The starting design is a 113-residue nanobody (VHH) directed at a polymerase nucleotidyl transferase domain-containing protein from Thermoprotei.

Target sequence: MLRDWTKYAEAIARAVRELLPEARIYVFGSVVTGKAVGSSDVDILVVTRELPRLHLERARIKALVEERCGLPHYHPFEIHLVTPDEAEPFLRRGKVVELLI

Starting nanobody: DVQLQASGGGSVQAGGSLRLSCVASQNVSSFLSMGWYRQVPGSQRERVALIILDIKLYAGSVEGRFTISRDNAKNSIYLQMNNLKPEDSAVYYCRAVNRGAYWGQGTQVTVSS

The two are predicted to dock like this:
């Protein structure tokens, strides 16, 4: 799964855009720096202006995205649903790649 | 194939109210997401209100004034728009998602000062 991470990241991006068409999607972490190992996570940042404030409600939207992608129960992807203000520290601190699909 | 029919637009003075309706050709309880978007000429469509699962989300500019709702018996979603402002003038579109994403035809809302 980690070796083919770009295929799964594209599937995640498509599912996100169907549900939240205005969202911007970024990948960060060791896979974008070229330092990934077999136990590495793939971090996906989903940035959209309006999200529920409750963590439980965001988790329900995240689970819906995962189901729509057909991801297995055990997968290396960490999907973060955040507002633009919440995204700013991630976007400034390291290398990120925006998925433009 | 899902068809969505939006209606209820019209002209109203500032401070007035309108209720938009969107009737679906499939059972609305089967949709993962339903919402209202709006567009003024020369701009992209922007999200106004969304139901995703049972979670309701609103654009900040309409929060407290607009209410999205679903009526499974009438196979419809609604947008109640209160305290309308001239900047709310736009073509409004409903959108729904199940196996794919579907758009309704637009309905014009015009708010005069």
């Amino acid at each position: 799964m980690l070796r083919d991470w770009t295929k799964y990241a594209e599937a995640i991006a498509r599912a996100v855009r169907e549900l939240l068409p205005e969202a911007r999607i970024y990948v960060f972490g060791s896979v974008v720096t070229g330092k990934a190992v077999g136990s590495s996570d793939v971090d996906i940042l989903v940035v959209t202006r309006e999200l529920p404030r409750l963590h439980l409600e965001r988790a329900r939207i995240k689970a819906l995205v995962e189901e729509r992608c057909g991801l297995p129960h055990y997968h290396p992807f960490e999907i973060h649903l955040v507002t633009p203000d919440e995204a700013e520290p991630f976007l400034r601190r390291g290398k990120v790649v925006e998925l433009l699909i | 194939d899902v068809q969505l029919q939006a209606s209820g637009g019209g002209s109203v003075q500032a401070g007035g109210s309108l209720r938009l309706s969107c009737v679906a050709s499939q059972n609305v309880s089967s949709f993962l997401s339903m919402g209202w978007y709006r567009q003024v000429p020369g701009s992209q469509r922007e999200r106004v209100a969304l139901i995703i699962l049972d979670i309701k989300l609103y654009a900040g500019s309409v929060e407290g004034r607009f209410t999205i709702s679903r009526d499974n018996a009438k196979n419809s979603i609604y947008l109640q728009m209160n305290n309308l402002k001239p900047e709310d003038s736009a073509v409004y579109y409903c959108r729904a998602v199940n196996r794919g994403a579907y758009w309704g035809q637009g309905t014009q809302v015009t708010v005069s000062s």

All structures and outcomes here are computed predictions, untested by experiment. Residues are numbered sequentially along each chain, not by an antibody scheme.

The nanobody's CDR2 lays I52, L53, I55 and L57 across a largely hydrophobic target patch that includes L19, L51, P52, I61 and L64, while its D54 forms a salt bridge with target R60. In CDR1, L32 rests against target L64 and R68. CDR3 reaches target E18, P21 and R68, and framework residues Y37 and R47 cover target P21, E22 and E50. Each step makes substitutions in the incumbent, the best design so far, and is judged against it.

Is N98S an upgrade over the starting design for binding?

Result: No, it is predicted to be a sideways move and is not kept. This CDR3 residue hydrogen-bonds to target R68 through its backbone, which serine does just as asparagine does.

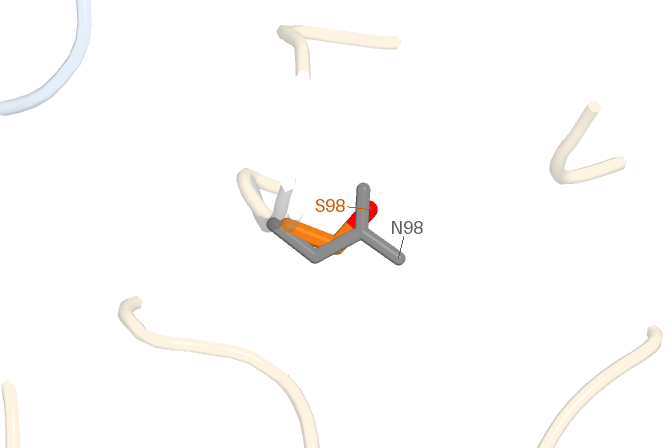
The N98S site, with the old side chain gray and the new one orange; target residues, blue in close-ups, are too distant to appear here. Each close-up shows one of several predicted models, with close polar atoms joined by dashes; the text counts only contacts that most of the models share.

Predict the consequence of L57R for target engagement.

Result: Much weaker engagement is expected. Leucine in CDR2 sits against target L51 and P52, whereas the arginine variant cannot be placed reliably on the target. A long, charged side chain probably suits these nonpolar neighbours poorly.

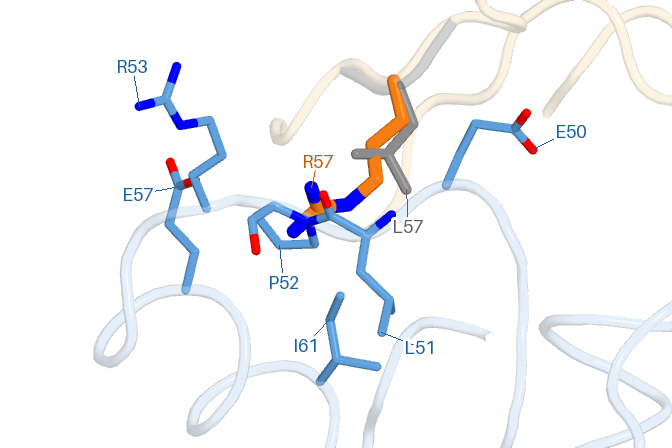
L57R overlaid on the incumbent's pose, near target L51, P52 and R53.

How does the S33A variant compare with the incumbent in affinity?

Result: It is predicted to outperform the incumbent and takes its place. Serine and alanine at this CDR1 position both only graze target L19, so the contacts do not explain the gain. Shedding a hydroxyl beside a hydrophobic residue may help.

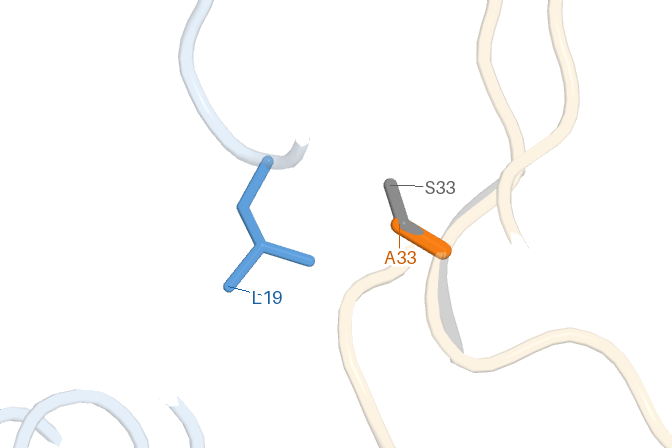
S33A beside target L19.

What happens to binding when the nanobody carries L32I/I52P?

Result: Predicted binding deteriorates sharply. In the incumbent, L32 touches target L64, and I52 nestles among target L19, I61 and L64. The variant has no dependable bound model. Proline could distort CDR2 and spoil that packing, but this step alone cannot separate the two substitutions.

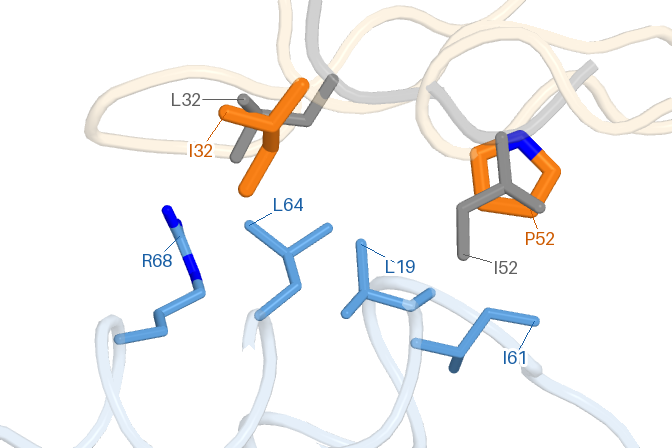
L32I/I52P with target L19, I61, L64 and R68.

How is binding affected by I52F?

Result: Very negatively, according to the prediction. With phenylalanine replacing the isoleucine that fits among target L19, I61 and L64, no convincing complex emerges. Hydrophobicity alone seems insufficient here, and the ring may be too bulky.

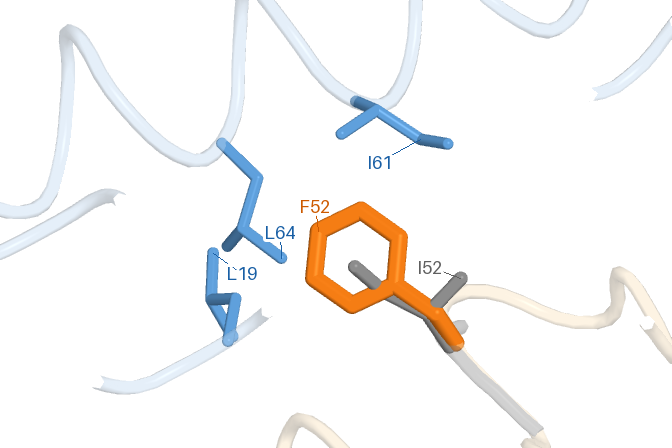
I52F overlaid on the incumbent's pose, among target L19, I61 and L64.

Would A33S/I52L tighten or loosen the grip on the target?

Result: It is expected to loosen it. The binder's L52 keeps isoleucine's partners, target L19, I61 and L64, and position 33 still skims target L19. The contacts show no clear cause. Undoing the helpful S33A could account for the loss, so leucine itself is not shown to be harmful.

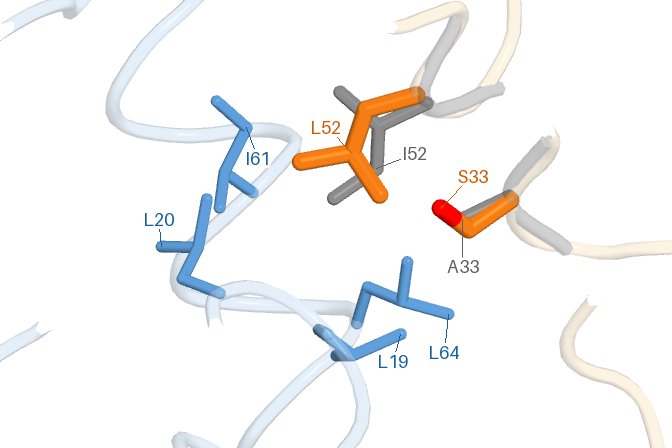
A33S/I52L with target L19, L20, I61 and L64.

Is I55E/Y58F an upgrade over the incumbent for binding?

Result: No, it is a large predicted downgrade. In CDR2, I55 lies against target P52, E57 and I61, while Y58 hardly reaches target E50. The variant's placement is uncertain. Glutamate would bring a negative charge into a mostly nonpolar site beside target E57, making it the likelier cause, though neither substitution is tested alone.

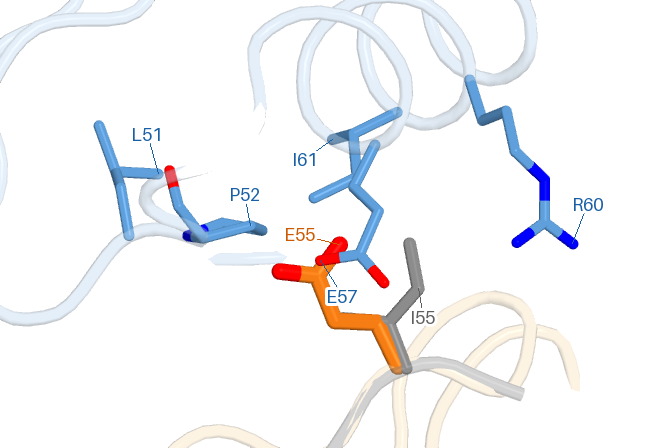
I55E overlaid on the incumbent's pose, near target P52, E57 and I61.

Predict the consequence of L32I alone for target engagement.

Result: Essentially no change is expected, and L32 stays. Isoleucine keeps the contact with target L64 and adds target L19 and R68, while the binder's R95 and V97 settle against target E18. Extra contacts therefore need not mean a better design. This tolerance also points to proline as the problem in L32I/I52P.

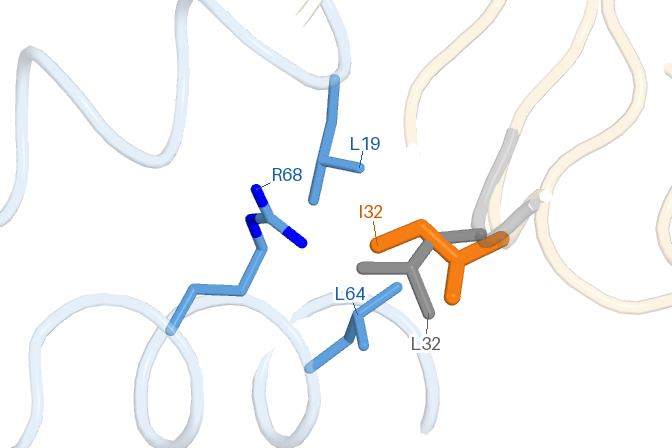
L32I with target L19, L64 and R68.

How does the L50P/L57F variant compare with the incumbent in affinity?

Result: It falls short in predicted affinity. Binder position 50 trades a faint touch on target L19 and L20 for packing against target E50. The binder's F57 retains target L51 and P52 and adds E50 and I61.

The surroundings shift too. The binder's Y37 gains a hydrogen bond to target E50, its R47 swaps a hydrogen bond to that residue's backbone for packing and gains a backbone hydrogen bond to target E22, and its I52 loses target I61. The rearrangement may cost more than it brings, but neither substitution can be singled out.

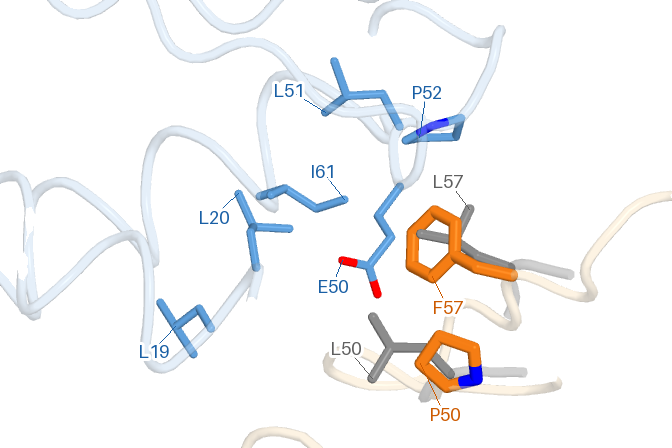
L50P/L57F with target E50, L51, P52 and I61.

What happens to binding when the nanobody carries I55R/R99Y?

Result: Modelled binding deteriorates greatly. Beforehand, I55 contacts target P52, E57 and I61, and the backbone of R99 in CDR3 hydrogen-bonds to target R68. Afterwards there is no trustworthy pose. Variants with either charge at binder position 55 fare badly, suggesting a need for nonpolar packing, although each carries a second substitution.

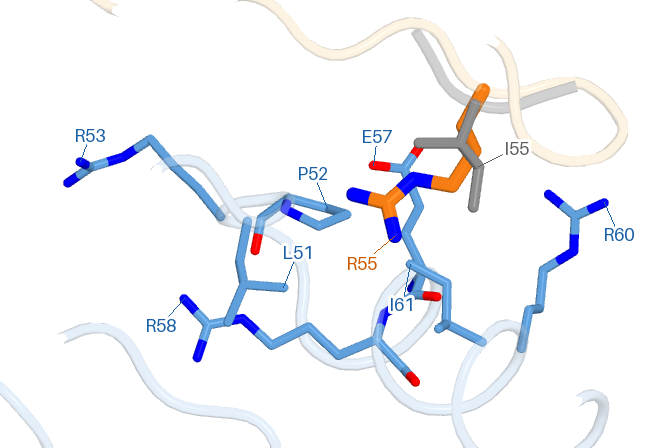
I55R overlaid on the incumbent's pose, near target P52, E57, R60 and I61.

How is binding affected by A59N/V97Y?

Result: Negatively, by a wide predicted margin. A59 in CDR2 only brushes target E50, and V97 in CDR3 lightly touches target E18, L19 and R68, yet the variant finds no reliable placement. Both replacements are larger, so crowding at either site is plausible.

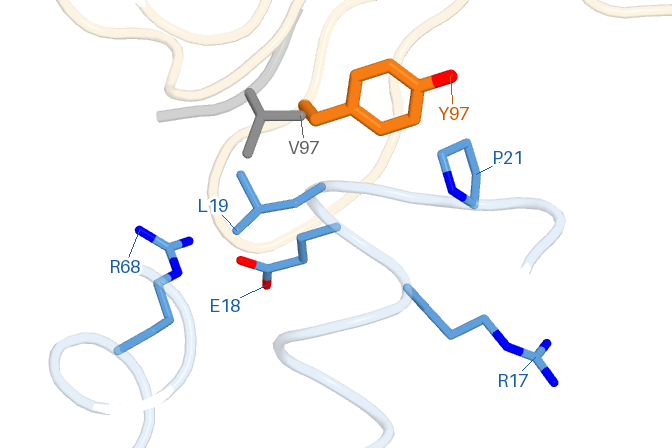
V97Y with target R17, E18, L19, P21 and R68.

Would A33S/D54Y tighten or loosen the grip on the target?

Result: It is predicted to loosen it considerably. Binder position 33 remains marginally in touch with target L19, but tyrosine at 54 gives up the salt bridge to target R60 and finds no lasting partner. The drop exceeds what reversing S33A should cost, which suggests that the salt bridge matters.

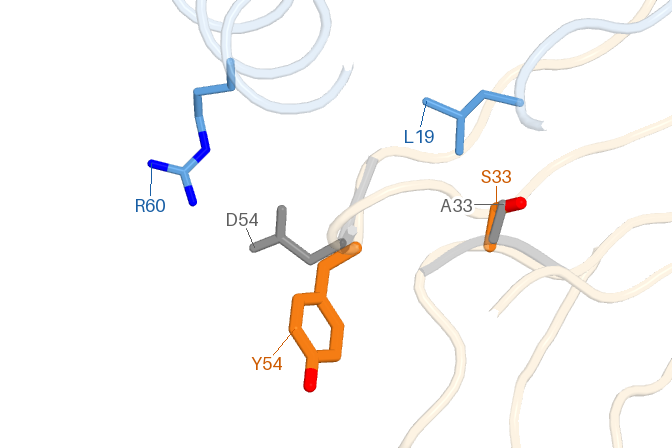
A33S/D54Y with target L19 and R60.

Is L53E an upgrade over the incumbent for binding?

Result: No, the computed outcome is a sideways move, and L53 remains. Leucine leans on target R60 and L64. Glutamate keeps the L64 contact and forms a salt bridge with R60, while the binder's L32 picks up target L19. The new charge pair may simply offset the loss of hydrophobic surface.

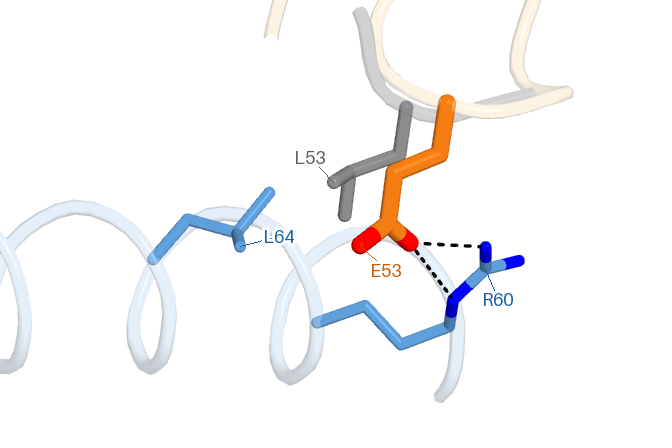
L53E with target R60 and L64.

Predict the consequence of V97Y alone for target engagement.

Result: Far weaker engagement is expected. Valine's light contacts with target E18, L19 and R68 give way to a complex that cannot be modelled with confidence. This substitution is thus enough to explain the A59N/V97Y outcome. A residue that hardly touches the target may still have little room to grow.

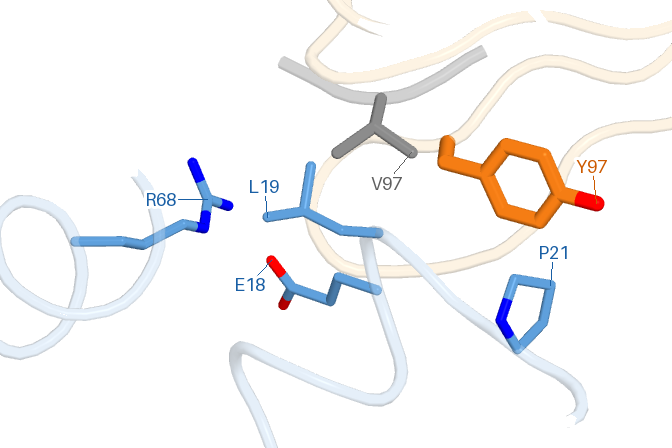
V97Y with target E18, L19, P21 and R68.

How does the D54N/L57E variant compare with the incumbent in affinity?

Result: It is predicted to fall far short, with no dependable pose. Asparagine removes the charge that pairs with target R60, and glutamate puts a charge where leucine meets target L51 and P52. Either could be damaging, in line with earlier steps at both positions.

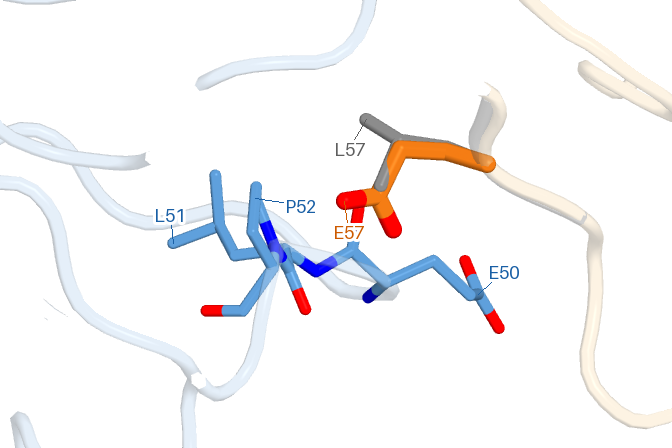
L57E overlaid on the incumbent's pose, near target E50, L51 and P52.

What happens to binding when the nanobody carries L32D/N98S?

Result: Predicted binding improves, and both substitutions join S33A in the new incumbent. The binder's D32 still touches target L64 and adds a salt bridge to target R68, while S98 preserves the backbone hydrogen bond to that arginine. In CDR3, R95 gains a hydrogen bond to the backbone of target R17, and V97 closes onto target E18 and L19. Since N98S alone is neutral in the starting design, the new charge pair is the likelier source of the gain, though L32D is not tested by itself.

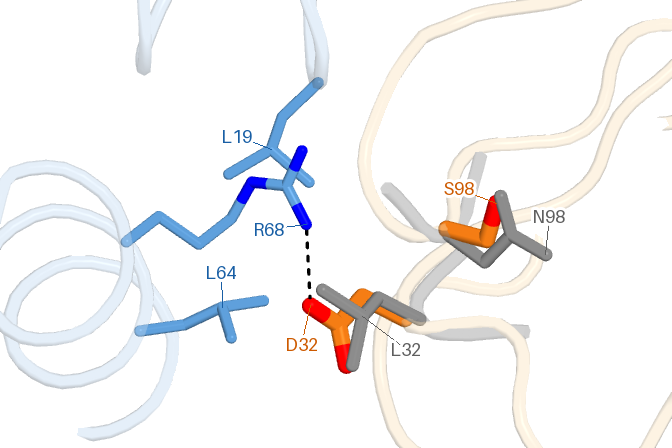
L32D/N98S with target L19, L64 and R68.

How is binding affected by S30R?

Result: Hardly at all in the prediction, so the incumbent stands. Neither side chain at this CDR1 position makes a persistent target contact. A backbone hydrogen bond from the binder's G60 to target E50 disappears without evident cost.

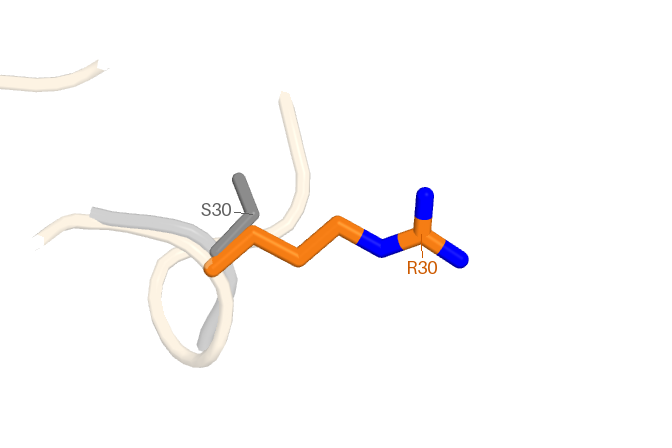
The S30R site, with no target residue near enough to be drawn.

The best design overall is L32D/S33A/N98S, which has a confidently modelled interface and is predicted to bind far better than the starting nanobody.

Final sequence: DVQLQASGGGSVQAGGSLRLSCVASQNVSSFDAMGWYRQVPGSQRERVALIILDIKLYAGSVEGRFTISRDNAKNSIYLQMNNLKPEDSAVYYCRAVSRGAYWGQGTQVTVSS

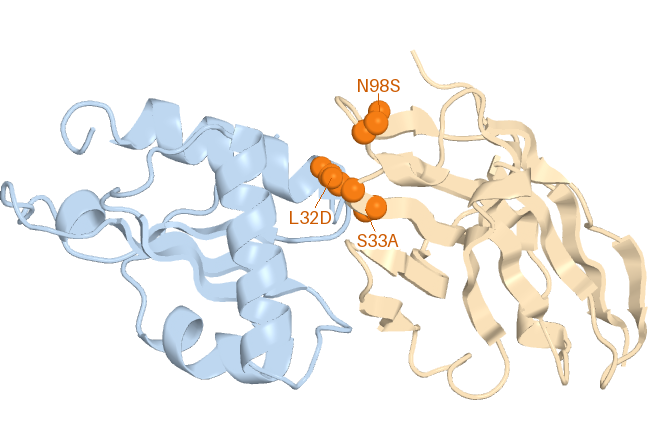
The final complex, with the target pale blue, the binder pale orange and the side chains changed from the start as orange spheres.

Against this target, the predictions favor a hydrophobic centre flanked by complementary charges. The binder's aliphatic I52, I55 and L57 cover the patch formed by target L19, L51, P52, I61 and L64, and aspartates at binder positions 54 and 32 pair with target R60 and R68, respectively. The binder's Y37, R47 and R95 add packing and polar contacts along target R17 to E22. In the binder, alanine is preferred to serine at 33 and valine to tyrosine at 97, while 53 accepts leucine or glutamate, and 30 and 98 tolerate the substitutions tried.

The predictions argue against proline or phenylalanine at binder position 52, a charge at 57 and, on the evidence of paired substitutions, a charge at 55 or loss of the acid at 54. They favor preserving the fit of CDR2 and matching the target's arginines at its edge over simply adding contacts.